# Nanobody designs against a Corynebacterium regulator

The target is a predicted transcriptional regulator from Corynebacterium, or possibly one domain of it.

Target sequence: MLSSKDLPIYQRKADLFKGLAHPYRIRALEIIATNNEVSVGQITKEMDLEASHVSQHLKVLRKFGLVSSQREGLVVYYRLTYPEVADFLKVSRSLLKRMAGEDA

Starting nanobody, numbered sequentially: QVQLQESGGGLVQAGGSLRLSCVASGRTSNIEAMVWFRQAPGKERKFVAAIADDRTDYAESVKGRFTISRDNAKNTVHLQMNSLKPEDTAVYYCHSRDSRTGQAYWGKGTQVTVSS

In silico complex, binder last:
Amino acid sequence: MLSSKDLPIYQRKADLFKGLAHPYRIRALEIIATNNEVSVGQITKEMDLEASHVSQHLKVLRKFGLVSSQREGLVVYYRLTYPEVADFLKVSRSLLKRMAGEDA
Amino acid sequence: QVQLQESGGGLVQAGGSLRLSCVASGRTSNIEAMVWFRQAPGKERKFVAAIADDRTDYAESVKGRFTISRDNAKNTVHLQMNSLKPEDTAVYYCHSRDSRTGQAYWGKGTQVTVSS
């Protein structure tokens, strides 16, 4: 086994984190995780952003495999593809609290 | 919870018309769209038409023949089906989802049969 395919899992992990690396994408993921399967209209309303910006971030999340979409006519619904994504959000919140000193 | 009830199905000759209705009741405040699907025997359910606010959308196979509309109460949606063809024969289902939870609601379906 050699370097040309030596790191597929590390590259896949890196791509996963690229998908997460934006405040608006983290916020969108939290909305989806909390509400299960949520319309783009509802996400847009909760984020208080322009619909096109929300849609662009949702497209990035979908590209990196973090969310799945289903179009039903005029409405697009988003869900977490894997429930473990919610666990990443939870663990990262815990880590940030520890990094900030926990009792702050 | 939301209940959906379809009506208006039946037997009609090719070229004829039918008007389907779907009444939504219960906790409808988080319903953004009402959607019609249809399912022919042995096939997957397929999108037919949808309405959300003033926007409408149609499957290519029904454009120009079917019209979806909403009445003033917004709890009733209609599907006017004109120029019906035998290939339109299916059970027609009214569908919606809660915009926050994705909870799916389906009616029991209404049979539409188009004879040649």

All structures and binding outcomes here come from computation, and none has been measured.

## Design 1: A33->Q/R100->M

Q: What does A33->Q/R100->M do to the starting nanobody?

A: Predicted affinity rises sharply. In CDR1, A33 only grazes target V75, whereas glutamine packs against it and hydrogen-bonds to the backbone of target E72 and L74. In CDR3, R100 gives up a hydrogen bond to target N35 and a salt bridge to E46, and methionine rests against N35, Q42 and E46. Glutamine's polar reach and methionine's flexible, nonpolar chain plausibly suit these surfaces, though their contributions cannot be separated. This design becomes the parent.

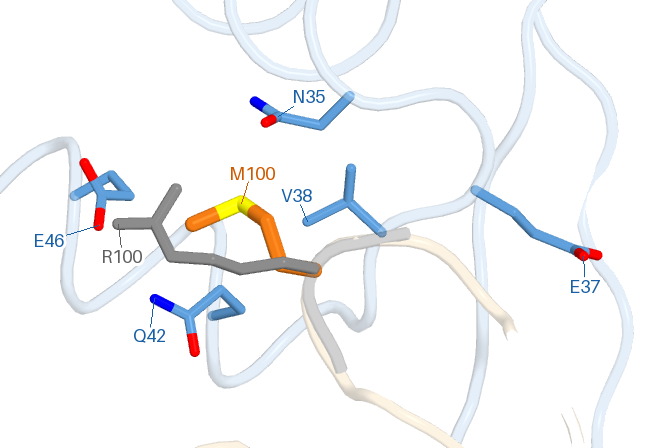
R100->M beside target N35, Q42 and E46, with the old side chain gray, the new one orange and target residues blue. Only one of the repeated predictions is pictured each time, with dashes for its possible hydrogen bonds; a bond that most other predictions lack is treated as absent in the text.

## Design 2: N30->S/Q33->A/M100->S/T101->S

Q: How does the nanobody fare with N30->S/Q33->A/M100->S/T101->S?

A: The set is predicted to be very harmful, and no reliable pose emerges. Alanine cannot make Q33's hydrogen bonds, and serine is probably too short to cover the target helix surface as M100 does. The parent stays.

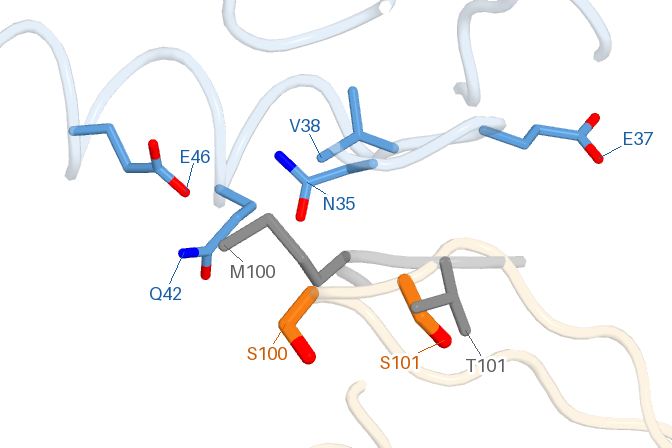
M100->S/T101->S near target N35, E37, Q42 and E46.

## Design 3: M34->I/R55->S/D57->K/A104->K

Q: What follows from M34->I/R55->S/D57->K/A104->K?

A: Predicted affinity increases. In CDR2, D57 only packs against target L74, while lysine also lies against G73 and hydrogen-bonds to its backbone. Unlike aspartate, lysine can donate a hydrogen bond to a carbonyl, which may explain the gain. S55 keeps arginine's contact with L74, and binder positions 34 and 104 make no lasting contact before or after. All four replacements pass into the new parent.

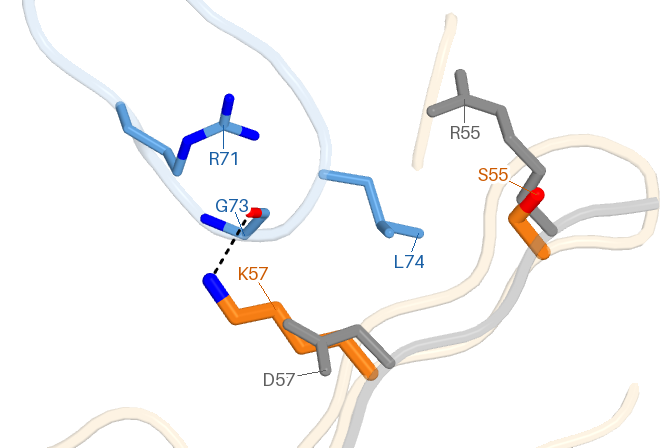
D57->K/R55->S with target R71, G73 and L74.

## Design 4: N30->P/E32->Q/I51->V/G102->L

Q: Where does N30->P/E32->Q/I51->V/G102->L lead?

A: It is expected to reduce affinity greatly. In CDR1, E32's hydrogen bond to target S39 gives way to glutamine contacts with V75 and Y77. In CDR3, leucine packs against target E37, V38 and Y77 but loses G102's backbone pairing with E37, and binder S99 loses its hydrogen bonds to S39 and Q42. The added bulk may displace the loop. The parent is kept.

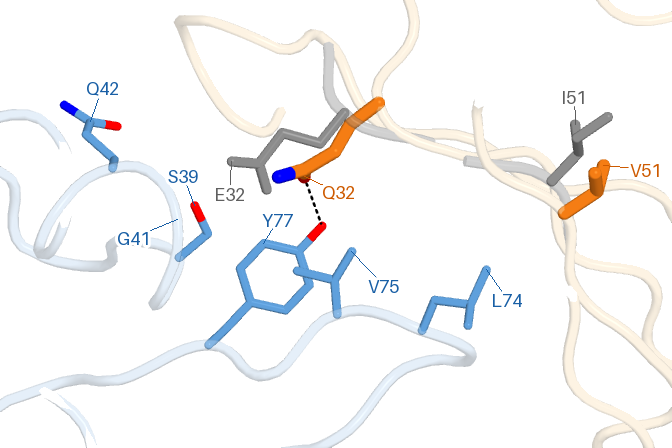
E32->Q/I51->V with target S39, L74, V75 and Y77.

## Design 5: N30->T/S55->N/M100->I/T101->I

Q: What is the effect of N30->T/S55->N/M100->I/T101->I?

A: Predicted affinity falls steeply. I100 still touches target N35 and Q42 but misses E46, and neighboring binder S99 loses its hydrogen bond and packing with Q42. Shorter, branched isoleucine may fit this helix less well than methionine. N55 and I101 preserve their predecessors' contacts. The parent is unchanged.

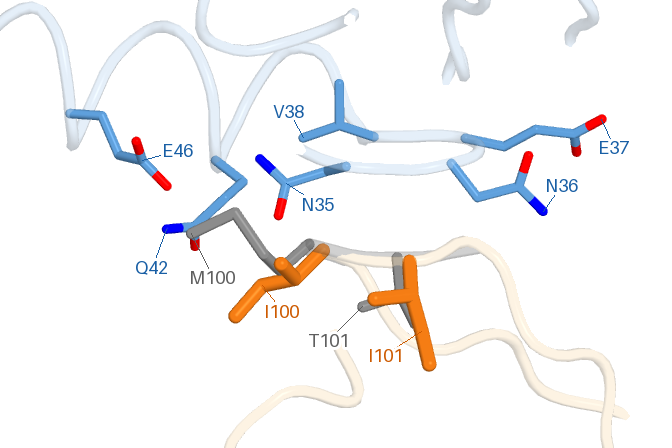
M100->I/T101->I beside target N35, E37, Q42 and E46.

## Design 6: S99->Y/G102->R

Q: What happens with S99->Y/G102->R in CDR3?

A: The pair is predicted to destabilize the complex severely, leaving no trustworthy pose. In the parent, the backbones of S99 and G102 pair with target S39 and E37. Large side chains may obstruct such a close approach. Neither replacement is kept.

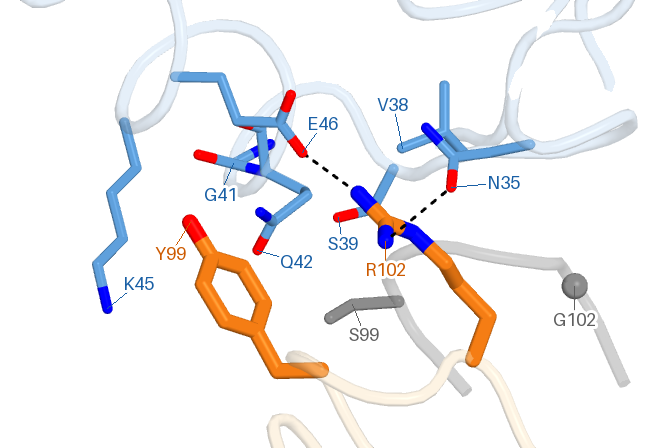
S99->Y/G102->R near target V38, S39, Q42 and E46.

## Design 7: I51->V/A52->P/T56->A/G102->A

Q: How does I51->V/A52->P/T56->A/G102->A compare with the parent?

A: Predicted affinity decreases greatly, and the nanobody's placement is uncertain. In the parent, A52 packs against target L74, which I51 and T56 only brush. Proline could distort CDR2, while alanine at 102 could disturb CDR3's pairing with target E37. The parent stands.

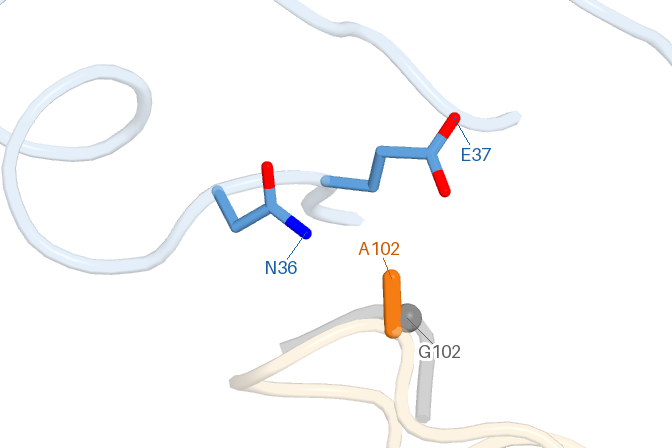
G102->A overlaid on the parent's pose, near target N36 and E37.

## Design 8: K57->V/G102->H

Q: What comes of K57->V/G102->H?

A: The pair is predicted to be strongly harmful. Valine keeps the packing on target G73 and L74 but cannot supply lysine's hydrogen bond. Histidine touches target N35, E37 and V38 and hydrogen-bonds to E37's backbone, yet glycine's backbone-to-backbone bond is gone. Binder S99 also lets go of S39 and Q42, as in design 4, suggesting that bulk at 102 unseats the loop. Both replacements are dropped.

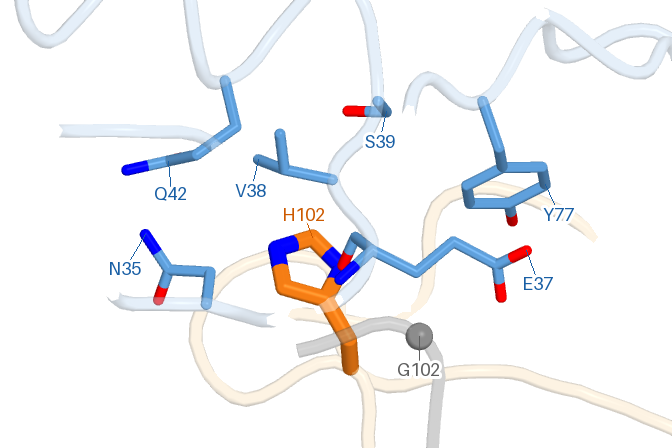
G102->H among target N35, E37, V38 and Y77.

## Design 9: D98->E/G102->A

Q: What does D98->E/G102->A do in CDR3?

A: Predicted affinity falls a long way. Position 98 only skims the target with either acid. A102 loses the backbone bond to target E37, and binder M100 slips off E46, although T101 gains a backbone bond to N35. Even a methyl group may be too much at 102, but the change at 98 could also alter the loop. The parent remains.

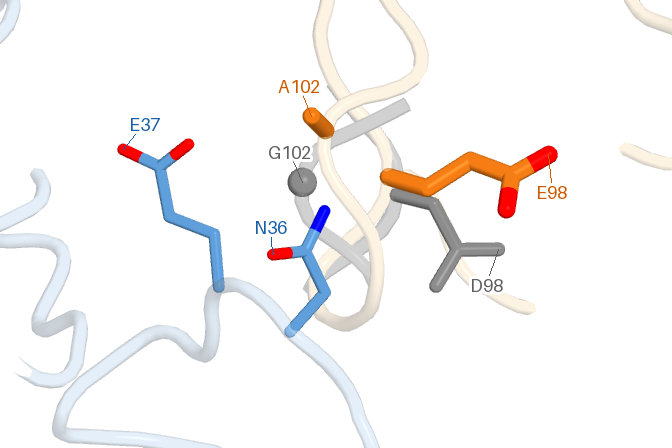
G102->A/D98->E near target N36 and E37.

## Design 10: Q33->H/A50->L/A52->W/D98->R

Q: What is the outcome of Q33->H/A50->L/A52->W/D98->R?

A: This set is expected to reduce affinity drastically, and it yields no dependable pose. The parent's A50 and A52 already touch target L74, so leucine and tryptophan may crowd it. Histidine may also miss the target backbone groups that Q33 reaches. Nothing is carried forward.

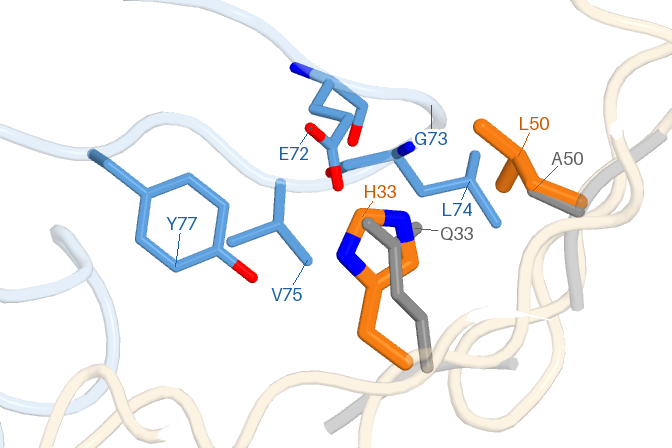
Q33->H/A50->L overlaid on the parent's pose, with target E72, G73, L74 and V75.

## Design 11: T56->G/G102->E

Q: How does binding respond to T56->G/G102->E?

A: Predicted affinity decreases sharply, with no credible pose. T56 has only a faint contact with target L74 to lose, though glycine could loosen CDR2. Glutamate at 102 would bring both bulk and a like charge toward target E37. The parent is retained.

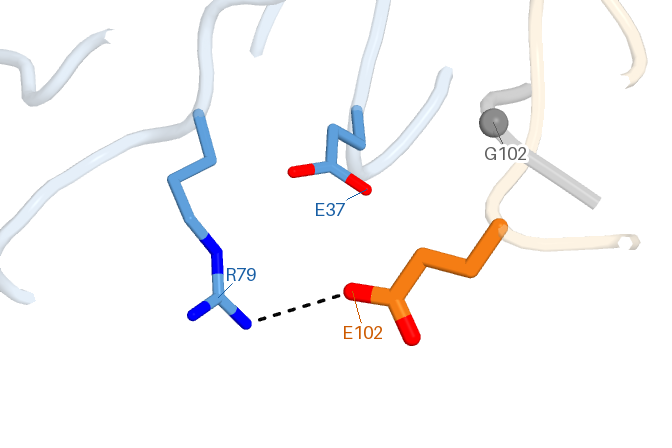
G102->E with target E37 and R79.

## Design 12: E32->D/K57->D/S99->F/M100->R

Q: What results from E32->D/K57->D/S99->F/M100->R?

A: The combination is predicted to destabilize the complex greatly, and its geometry is unresolved. Binder positions 57 and 100 return to their starting residues. Phenylalanine lacks S99's hydroxyl for bonding to target Q42, and aspartate may fall short of E32's partner, target S39. The parent stays in place.

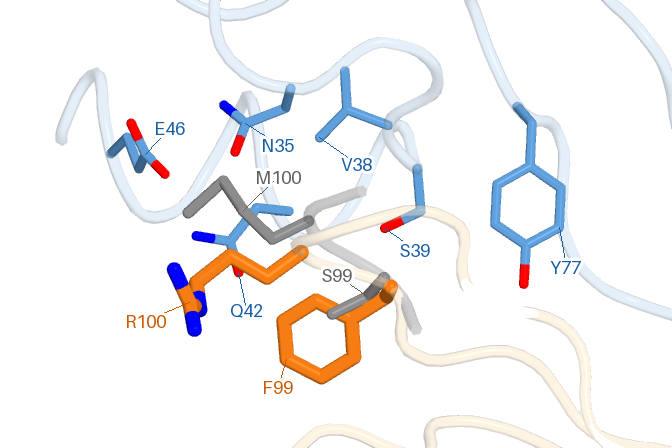
S99->F/M100->R near target N35, S39, Q42 and E46.

## Design 13: N30->L/A52->I

Q: What does the model make of N30->L/A52->I?

A: Predicted affinity falls heavily, and no convincing pose is found. N30, in CDR1, only grazes target Q42, whereas A52 sits directly against L74. Isoleucine is nonpolar like that partner but may be too large for the space. Neither replacement is adopted.

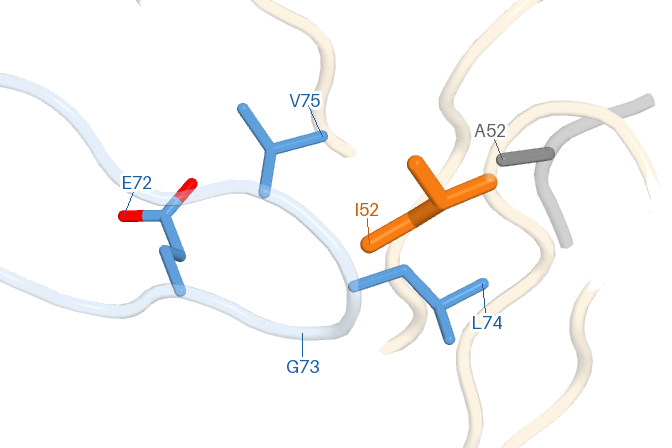
A52->I overlaid on the parent's pose, beside target G73, L74 and V75.

## Design 14: N30->R/A50->G/S99->D/T101->S

Q: How does N30->R/A50->G/S99->D/T101->S turn out?

A: It is predicted to be very harmful. Without its methyl group, binder position 50 loses most of its contact with target L74. D99 keeps the backbone pairing with S39 but loses the hydrogen bond to Q42. S101 holds target E37 and adds a backbone bond to N36, which apparently does not compensate. The parent is kept.

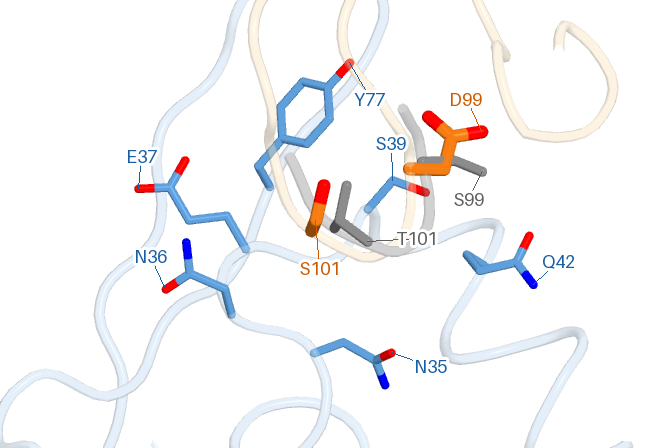
S99->D/T101->S with target N36, E37, S39 and Q42.

## Design 15: E32->D/Q33->M/S55->D/G102->S

Q: What changes with E32->D/Q33->M/S55->D/G102->S?

A: Predicted affinity decreases steeply, and the pose is unreliable. Methionine resembles glutamine in size but cannot reproduce its hydrogen bonds to target E72 and L74. The binder's bonds from E32 to S39 and from G102 to E37 are also at risk, so the cause is unclear. The parent carries on.

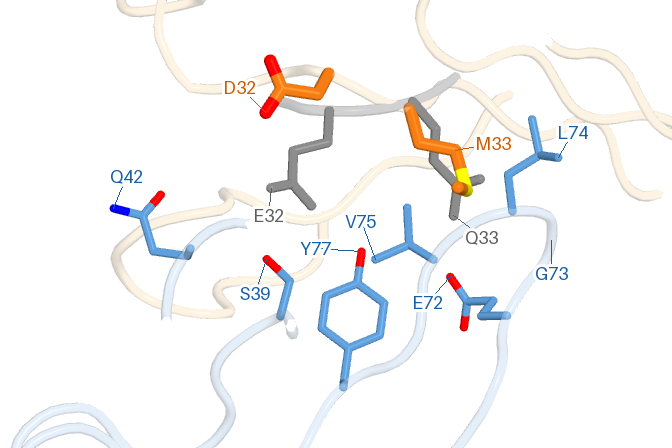
Q33->M/E32->D overlaid on the parent's pose, near target S39, E72, L74 and V75.

## Design 16: A52->Q/S55->L/T56->V/S99->I

Q: What effect does A52->Q/S55->L/T56->V/S99->I have?

A: It is expected to reduce affinity substantially. The three CDR2 replacements touch target L74 much as before, so their contacts explain little. I99 keeps the backbone bond to target S39 but loses Q42, and binder M100 loses E46, suggesting a poorer fit along the helix. The set is discarded.

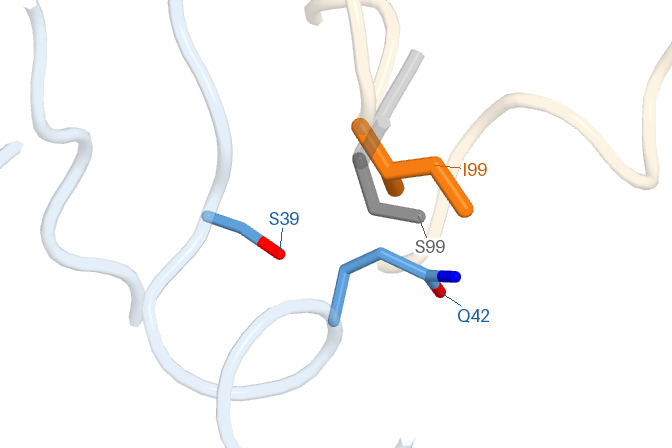
S99->I beside target S39 and Q42.

## Design 17: Q33->M/R97->Y/S99->R/G102->Q

Q: How does Q33->M/R97->Y/S99->R/G102->Q perform?

A: Predicted affinity falls sharply, and the model settles on no clear pose. In CDR3, R97 forms salt bridges with target E37 and E72 and packs against Y77, and neutral tyrosine cannot replace that charge pairing. The other replacements alter hydrogen-bonding positions, so any could contribute. The parent is unchanged.

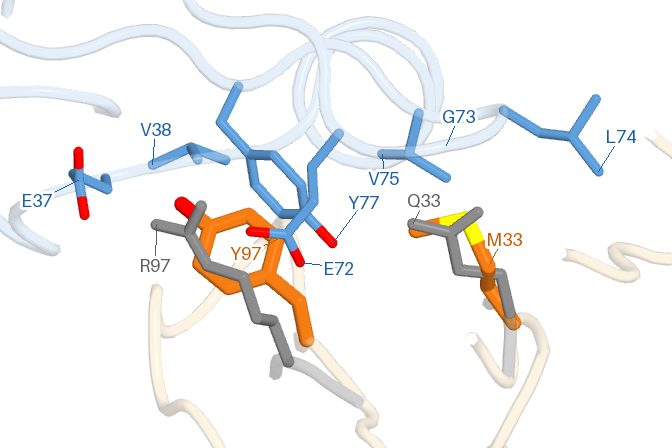
Q33->M/R97->Y overlaid on the parent's pose, with target E37, E72, V75 and Y77.

## The resulting nanobody

Design 3 is the best overall, with a confidently modelled interface and a predicted affinity far above the starting nanobody's. It carries A33->Q/M34->I/R55->S/D57->K/R100->M/A104->K.

Final sequence: QVQLQESGGGLVQAGGSLRLSCVASGRTSNIEQIVWFRQAPGKERKFVAAIADDSTKYAESVKGRFTISRDNAKNTVHLQMNSLKPEDTAVYYCHSRDSMTGQKYWGKGTQVTVSS

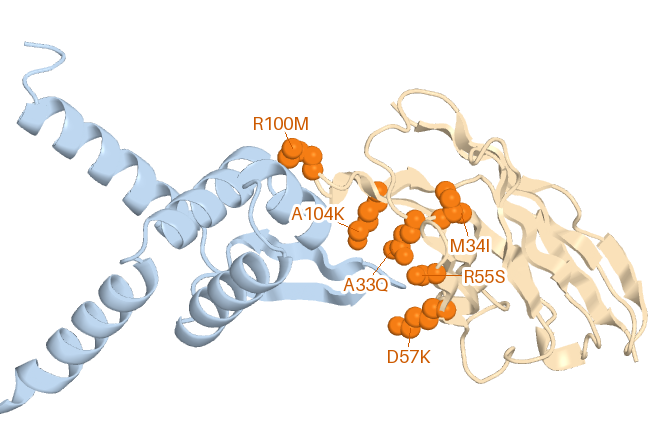
The whole final complex, with the target pale blue, the binder pale orange and side chains that differ from the start as orange spheres.

## What this target wants

The predictions favor a CDR3 that lies close along target E37 to S39, pairing backbone to backbone through binder S99, T101 and G102. They favor a small hydroxyl side chain at 99 for target Q42, flexible methionine at 100 against N35, Q42 and E46, and glycine at 102. Binder R97 supplies a positive charge between target E37 and E72, while H95 hydrogen-bonds to E72 and E32 to S39.

Around the target's G73–L74 loop, the models favor long hydrogen-bond donors that reach the backbone, namely binder Q33 and K57. Small alanines at 50 and 52 pack against L74, as does S55, and framework F47 rests on G73.

The predictions argue against any side chain at 102, larger residues at 52 or 99, and trading hydrogen bonds for extra packing. Because every design combines replacements, these preferences are inferences from recurring patterns and modelled contacts.